Scientist: The target is a polymer-forming cytoskeletal protein from Desulfovibrio.

Target sequence: MISPQTIFVNSNGLHEGTVVVDNDYFDLAGMIHGDVYLKNDSTFIVRGMVVGNVHVDATSRMFVAGTVKGTIFNKGDVEIAGVLDGEMMNIASTVTSSQPDKG

Starting nanobody, numbered sequentially along the chain: QVQLVESGGGLVQAGDSLRLSCAASGRTRGLVILGWFRQALGKEREFVAVINLVRRKTYYTDSVKGRFTISRDNAKNTVYLQMNSLKPEDTAVYYCARARWKFSQTYIEPDEYDYWGQGTQVTVSS

Predicted complex (target, then binder):
């Protein structure tokens, strides 16, 4: 499991295994073979490729300029400008800690 | 929490250049939308420039295109505004600000920005 400090995934790097982005920013130029989890107000930019599933929590966001081969489980904010070879499942987030405006 | 501190303002003559700096401190990861605004005396705060690191694009208000350049030094968590060919009309307090990324946003509106610096004065005499 990689902590997302500096993913030294430069323009040609490959990472195998699960990646967790937790209250952080990750701009991927290379490739991940594995699943990705975005948590706690994270931002993930895919310029290269992910082969695996991506889990986007309700507070997080993802921009895909490159390719995702797999399923995106999206509770947050996702834009696909590149290629999704798989499915995006938009899952209503469970609002358990929210204090809705009852205006 | 993030803090933004502008510097580099001053009094210059028309045609001169200045480089403004915006130093970010605190929680600086995820600073991906960083903009400059300015407010002249008696006027509303207006958009000057933004750098969008998600889309790797910069945008400028029309009156500064070709003269101003926004840039970022990742190593120093600092955003710059290089202002060339300054005009008296550029006189204002300049503010650095950051916004969270949301797709389909242009980042030209002040209410899109949630953290602001205290400003640096730029005065351009004729």
């Amino acid at each position: 499991m990689i902590s997302p400090q500096t993913i030294f995934v430069n323009s040609n790097g490959l990472h195998e295994g699960t990646v967790v982005v937790d209250n952080d920013y990750f701009d991927l130029a290379g490739m991940i073979h594995g699943d990705v989890y975005l948590k706690n107000d994270s931002t993930f930019i895919v310029r290269g490729m992910v082969v695996g599933n991506v889990h986007v929590d309700a507070t997080s966001r993802m921009f895909v300029a490159g390719t995702v081969k797999g399923t995106i489980f999206n509770k947050g904010d996702v834009e696909i400008a590149g290629v999704l070879d798989g499915e995006m499942m938009n899952i209503a987030s469970t609002v358990t800690s929210s204090q809705p405006d009852k205006g | 929490q993030v803090q933004l501190v502008e510097s580099g303002g001053g009094l210059v003559q028309a045609g001169d250049s200045l480089r403004l700096s915006c130093a970010a401190s605190g929680r600086t990861r995820g600073l991906v939308i960083l903009g400059w605004f300015r407010q002249a005396l008696g006027k509303e705060r207006e958009f000057v420039a933004v750098i969008n690191l998600v889309r790797r694009k910069t945008y400028y208000t029309d009156s500064v295109k070709g003269r101003f350049t926004i840039s970022r030094d990742n190593a120093k968590n600092t955003v710059y505004l290089q202002m060339n060919s300054l005009k008296p009309e550029d006189t204002a307090v300049y503010y650095c600000a950051r916004a969270r990324w949301k797709f389909s946003q242009t980042y030209i509106e002040p209410d899109e920005y949630d953290y602001w610096g205290q400003g640096t004065q730029v005065t351009v005499s004729s």

Colleague: All structures and outcomes here are computed rather than measured, so real binding may differ.

Scientist: What do Arg27Leu in the binder's CDR1 and Leu53Met and Val54Thr in CDR2 do together?

Colleague: The starting design has no reliable placement on the target, so its contacts are unknown. Computed binding goes down. The variant can't be placed either, leaving the cause open.

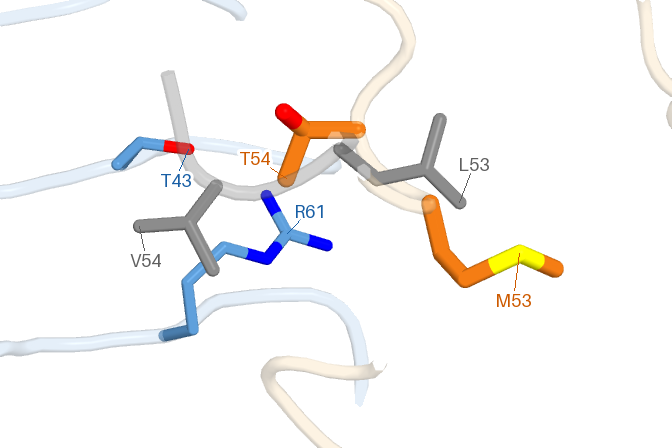
Val54Thr and Leu53Met near target Thr43 and Arg61, with the old binder overlaid on the new pose, old side chains gray, new ones orange and target residues blue. Each close-up shows one of several predicted models, with close polar atoms joined by dashes; some don't hold up in repeat predictions, and the text doesn't count them.

Scientist: And Phe103Tyr, adding a hydroxyl in CDR3?

Colleague: Computed binding is essentially unchanged, and the pose remains uncertain. The starting sequence stays the best design so far.

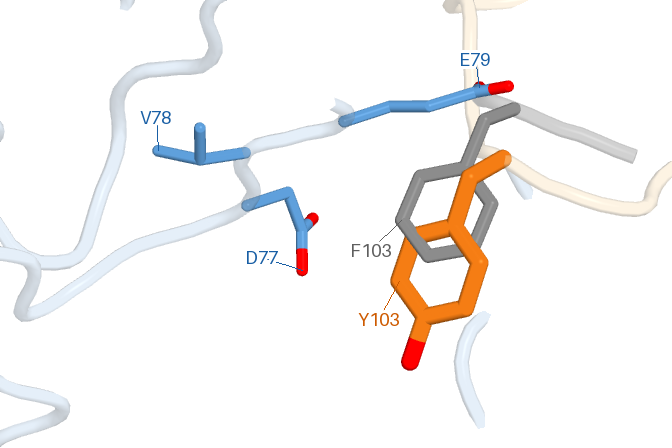
Phe103Tyr beside target Asp77, Val78 and Glu79.

Scientist: Suppose Phe103Tyr comes with Arg27Ile in CDR1 and Arg100Pro in CDR3.

Colleague: Then computed binding goes down, with no dependable pose. Since Phe103Tyr alone is neutral, suspicion falls on the arginine replacements.

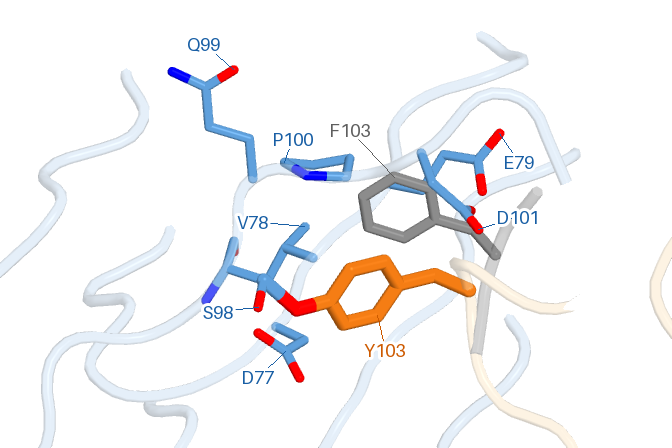
Phe103Tyr with target Asp77 to Glu79 and Ser98 to Asp101.

Scientist: What about Val32Tyr in CDR1 with Leu53Ala in CDR2?

Colleague: One side chain grows and the other shrinks. Computed binding goes down, and there are no trustworthy contacts to explain it.

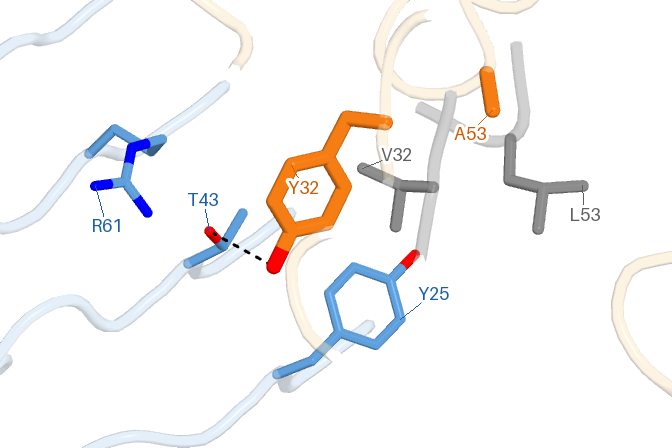
Val32Tyr and Leu53Ala with target Tyr25, Thr43 and Arg61.

Scientist: How does Arg55Glu, a charge reversal in CDR2, fare?

Colleague: Computed binding goes down. An acid may be unwelcome there, though without a settled pose I can't name a partner that repels it.

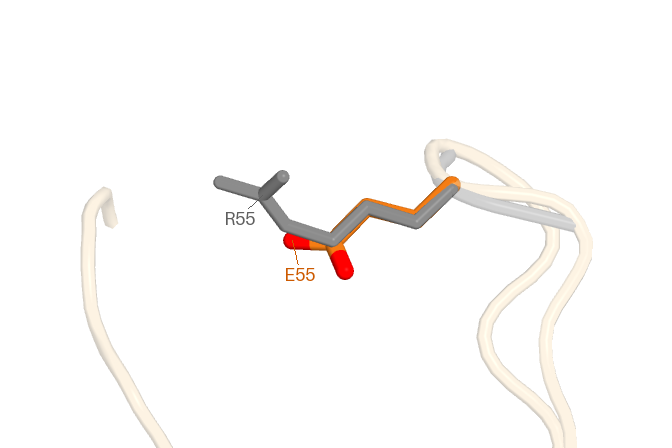
Arg55Glu, with the old binder overlaid on the new pose and no target residue close enough to draw.

Scientist: And Val54Met next door?

Colleague: This trades a short, branched side chain for a longer, flexible one. Computed binding goes down. The position may prefer valine's shape, but the placement is still unclear.

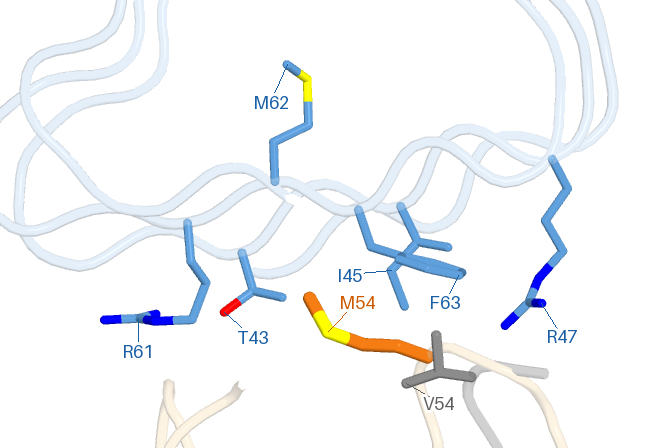
Val54Met among target Thr43, Ile45, Arg47 and Phe63.

Scientist: What happens with Arg27Lys and Arg29Gly in CDR1, plus Arg56Pro in CDR2?

Colleague: Computed binding goes down, again without a clear pose. Glycine loosens a backbone and proline restricts it, so altered loop shapes are one possible cause.

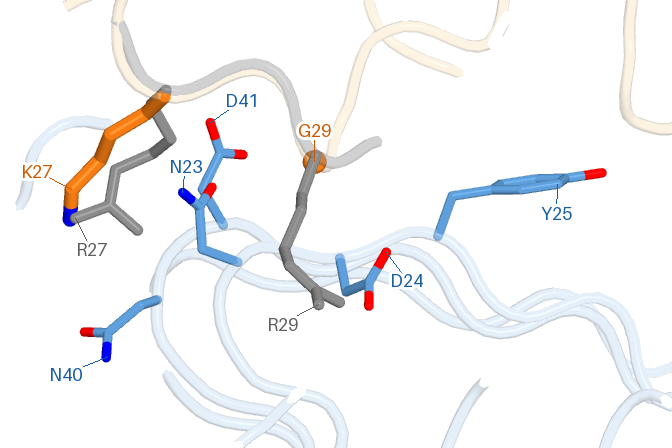
Arg29Gly and Arg27Lys near target Asn23, Asp24, Tyr25 and Asp41, with the old binder overlaid on the new pose.

Scientist: Take Arg55Lys and Arg56Ala in CDR2, with Trp101Lys in CDR3.

Colleague: For that variant, computed binding goes down. Losing tryptophan's broad ring could cost packing, but the pose is unresolved and the mutations can't be separated.

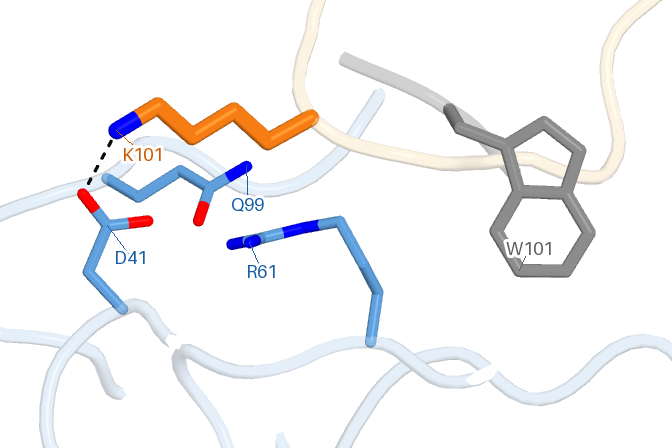
Trp101Lys near target Asp41, Arg61 and Gln99, with the old binder overlaid on the new pose.

Scientist: What does Arg27Leu do by itself?

Colleague: Computed binding goes down. Every variant replacing binder Arg27 has lost ground, suggesting arginine is useful there, although no reliable contact shows why.

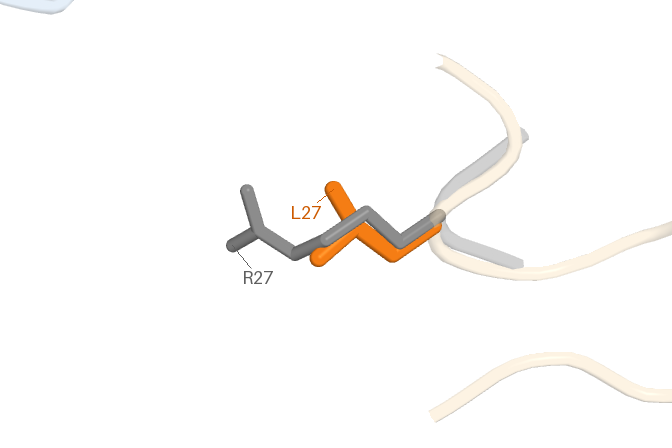
Arg27Leu, with the old binder overlaid on the new pose and no target residue within drawing range.

Scientist: How about Arg29Phe in CDR1, with Arg100Gln and Lys102Asn in CDR3?

Colleague: That removes three positive charges, and computed binding goes down. Weaker attraction to the target's acidic residues is plausible, but the placement is too uncertain to tell.

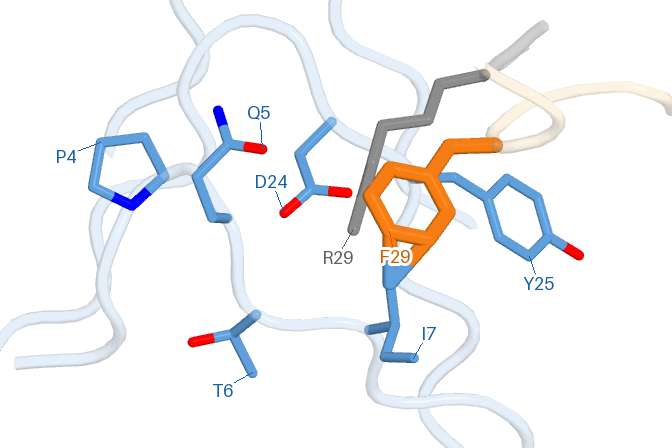
Arg29Phe with target Pro4 to Ile7, Asp24 and Tyr25.

Scientist: And Arg29Ser alone?

Colleague: Computed binding goes down here too. There is still no firm pose, but this isolates position 29 and suggests that arginine's charge or reach matters.

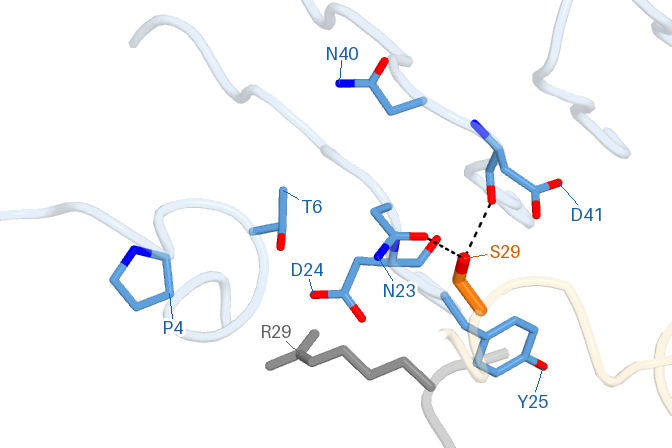
Arg29Ser near target Asn23, Asp24, Tyr25 and Asp41.

Scientist: What comes of Arg55Tyr and Arg56Leu in CDR2?

Colleague: Neither arginine has known contacts. Computed binding goes up, making this the best design so far, and a credible pose appears. Binder Tyr55 rests against Phe63 and Glu79 on the target's strands and hydrogen-bonds to Glu79, while binder Leu56 lies against target Arg47. Tyrosine offers both a ring and a hydrogen-bond donor to a mixed patch, and leucine may avoid repulsion between arginines. Either mutation, or both, could be responsible.

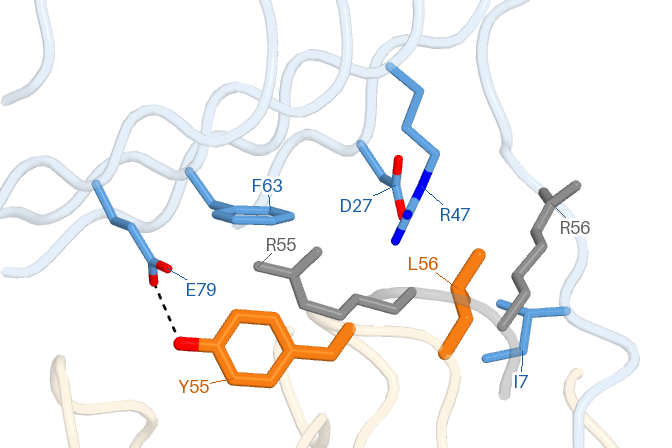
Arg55Tyr and Arg56Leu with target Arg47, Phe63 and Glu79.

Scientist: Building on that, what about Leu53Trp and Leu56Glu in CDR2, with Lys102Arg in CDR3?

Colleague: Binder Leu53 makes a backbone hydrogen bond with target Arg47, which Leu56 also touches, while binder Lys102 has no consistent partner. Computed binding goes down sharply, and the defined pose is lost. Extra bulk or charge may disrupt the fit around target Arg47, even though glutamate could in principle pair with it.

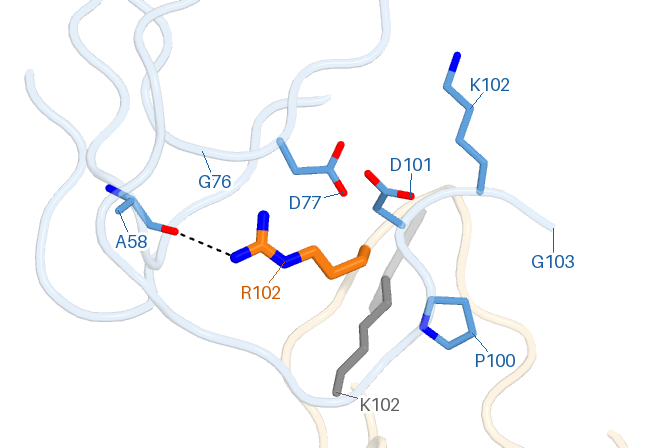
Binder Lys102Arg near target Ala58, Gly76, Asp77 and Asp101.

Scientist: And Gly30Lys in CDR1, with Phe103Ser and Ser104Tyr in CDR3?

Colleague: Beforehand, Gly30 only grazes target Tyr25, Phe103 leans on target Glu79, and Ser104 makes no lasting contact. Computed binding goes up, so all three join the best design so far.

The pose shifts. Binder Lys30 lies against the target's loop residues Asn23 and Asp24, hydrogen-bonds to Asn23 and the backbone of target Asp41, and forms a salt bridge with Asp41. Binder Ser103 hydrogen-bonds to target Asp77, including through the backbone, and touches Glu79. Binder Tyr104 adds packing and a backbone hydrogen bond with Glu79. Lysine seems well suited to those acidic loops, but CDR3 may contribute too.

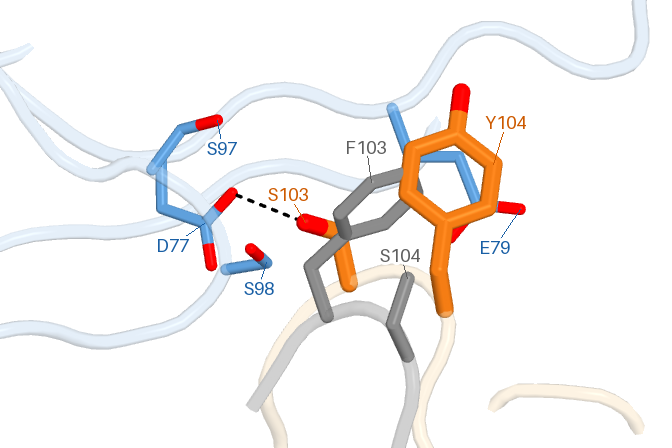
Phe103Ser and Ser104Tyr with target Asp77, Glu79, Ser97 and Ser98.

Scientist: What if Lys30Gly and Leu31Ala in CDR1 come with Lys102Ser in CDR3?

Colleague: Binder Lys30 holds that polar network, Leu31 has no regular partner, and Lys102 just brushes target Asp77. Computed binding goes down steeply. In a shifted pose, Gly30 merely skims target Tyr25 and Thr43, and Ala31 and Ser102 make no stable contacts. Binder Tyr104 loses its packing with target Glu79, while binder Arg100 comes against target Arg61. Losing the Lys30 network is a likely cause, though it isn't isolated.

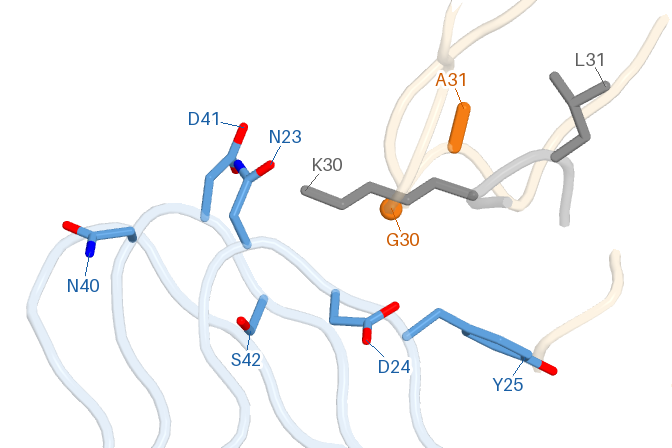
Lys30Gly and Leu31Ala near target Asn23, Asp24, Tyr25 and Asp41.

Scientist: Back on the best design so far, how do Leu56Glu and Ser103Tyr fare?

Colleague: Leu56 sits against target Arg47, and Ser103 engages target Asp77 and Glu79. Computed binding goes down a long way, leaving no reliable pose. Both variants with Leu56Glu lose their placement, which casts suspicion on it, but tyrosine might also fit poorly beside binder Tyr104.

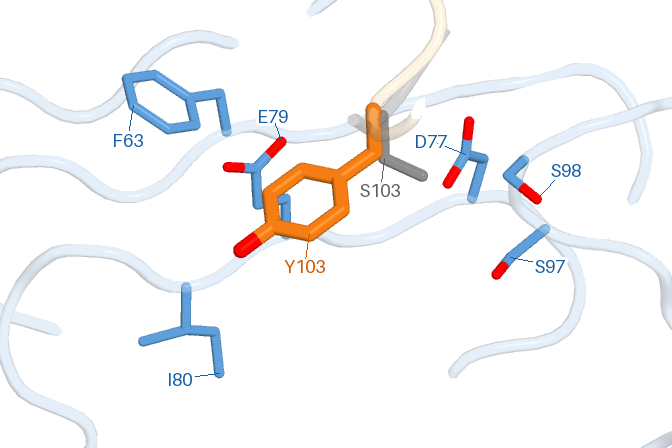
Ser103Tyr near target Phe63, Asp77 and Glu79, with the variant overlaid on the earlier design's pose.

Scientist: What about Leu31Tyr alone in CDR1?

Colleague: Leu31 has no persistent contact with the target. Computed binding goes up, and the mutation is kept. The pose shifts, yet Tyr31 has no persistent contact either, so contacts don't explain the gain. An effect on loop shape is possible.

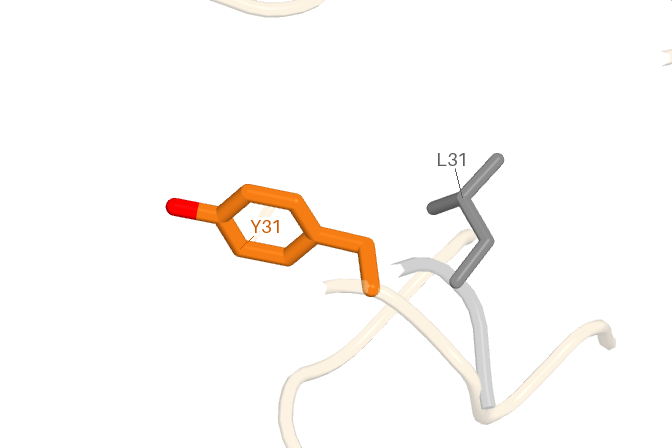
Leu31Tyr, with no target residue near enough to show.

Scientist: And Val32Ser in CDR1, with Ser103Met and Ile108Pro in CDR3?

Colleague: Val32 touches target Tyr25, Ser103 hydrogen-bonds to target Asp77 and touches Glu79, and Ile108 has no steady partner. Computed binding goes up, and all three are kept.

The pose moves again. Binder Ser32 still meets Tyr25, and Met103 rests against Asp77 without serine's hydrogen bonds. Binder Tyr104 regains a backbone hydrogen bond with target Glu79 that the preceding design lacks. Pro108 has no steady partner but might stiffen CDR3. The credit can't be divided, though hydrogen bonds at position 103 appear dispensable here.

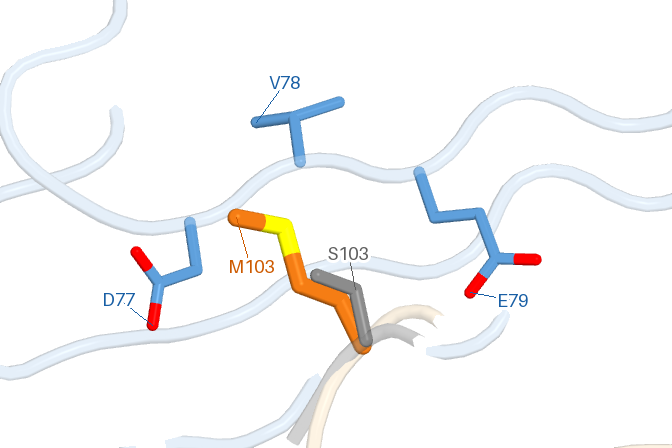
Ser103Met beside target Asp77, Val78 and Glu79.

Scientist: Which design is best overall?

Colleague: That last variant, with a confidently predicted interface and computed binding far above the start. It carries Gly30Lys, Leu31Tyr, Val32Ser, Arg55Tyr, Arg56Leu, Phe103Met, Ser104Tyr and Ile108Pro.

Final sequence: QVQLVESGGGLVQAGDSLRLSCAASGRTRKYSILGWFRQALGKEREFVAVINLVYLKTYYTDSVKGRFTISRDNAKNTVYLQMNSLKPEDTAVYYCARARWKMYQTYPEPDEYDYWGQGTQVTVSS

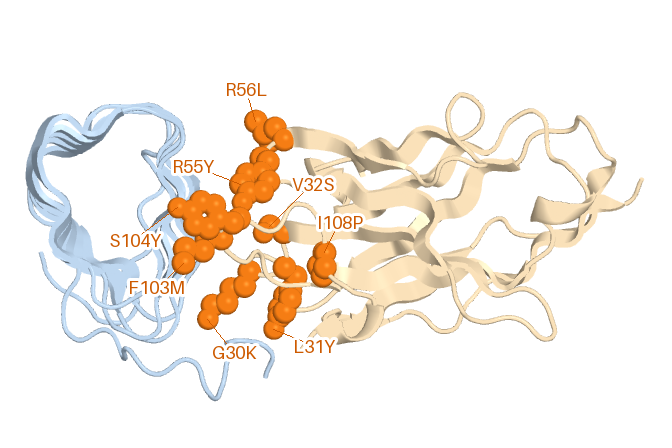
The whole final complex, with the target pale blue, the binder pale orange and side chains that differ from the start as orange spheres.

Scientist: So what does this target want from a binder?

Colleague: The predictions favor positive side chains facing its acidic loops: binder Arg29 pairs with target Asp24, and binder Lys30 and Arg100 with target Asp41, although Arg100 also sits near the like charge of target Arg61.

Across the strands, they favor aromatic and hydrophobic side chains. Binder Trp101 covers target Thr43, Arg61, Met62, Phe63 and Glu79, and the compact Val54 meets target Ile45 and Phe63. Binder Tyr55 and Tyr104 both engage target Glu79. At target Arg47, the favored arrangement is an uncharged Leu56 plus backbone hydrogen bonds involving binder Leu53 and Val54. Binder position 103 accepts varied side chains.

The predictions argue against glutamate at binder position 55, methionine at 54, and replacing Arg27 or Arg29. Glutamate at 56 and removal of Lys30 accompany the largest drops, though only alongside other mutations. They also favor binder Tyr31, so positions without a steady target contact deserve attention too.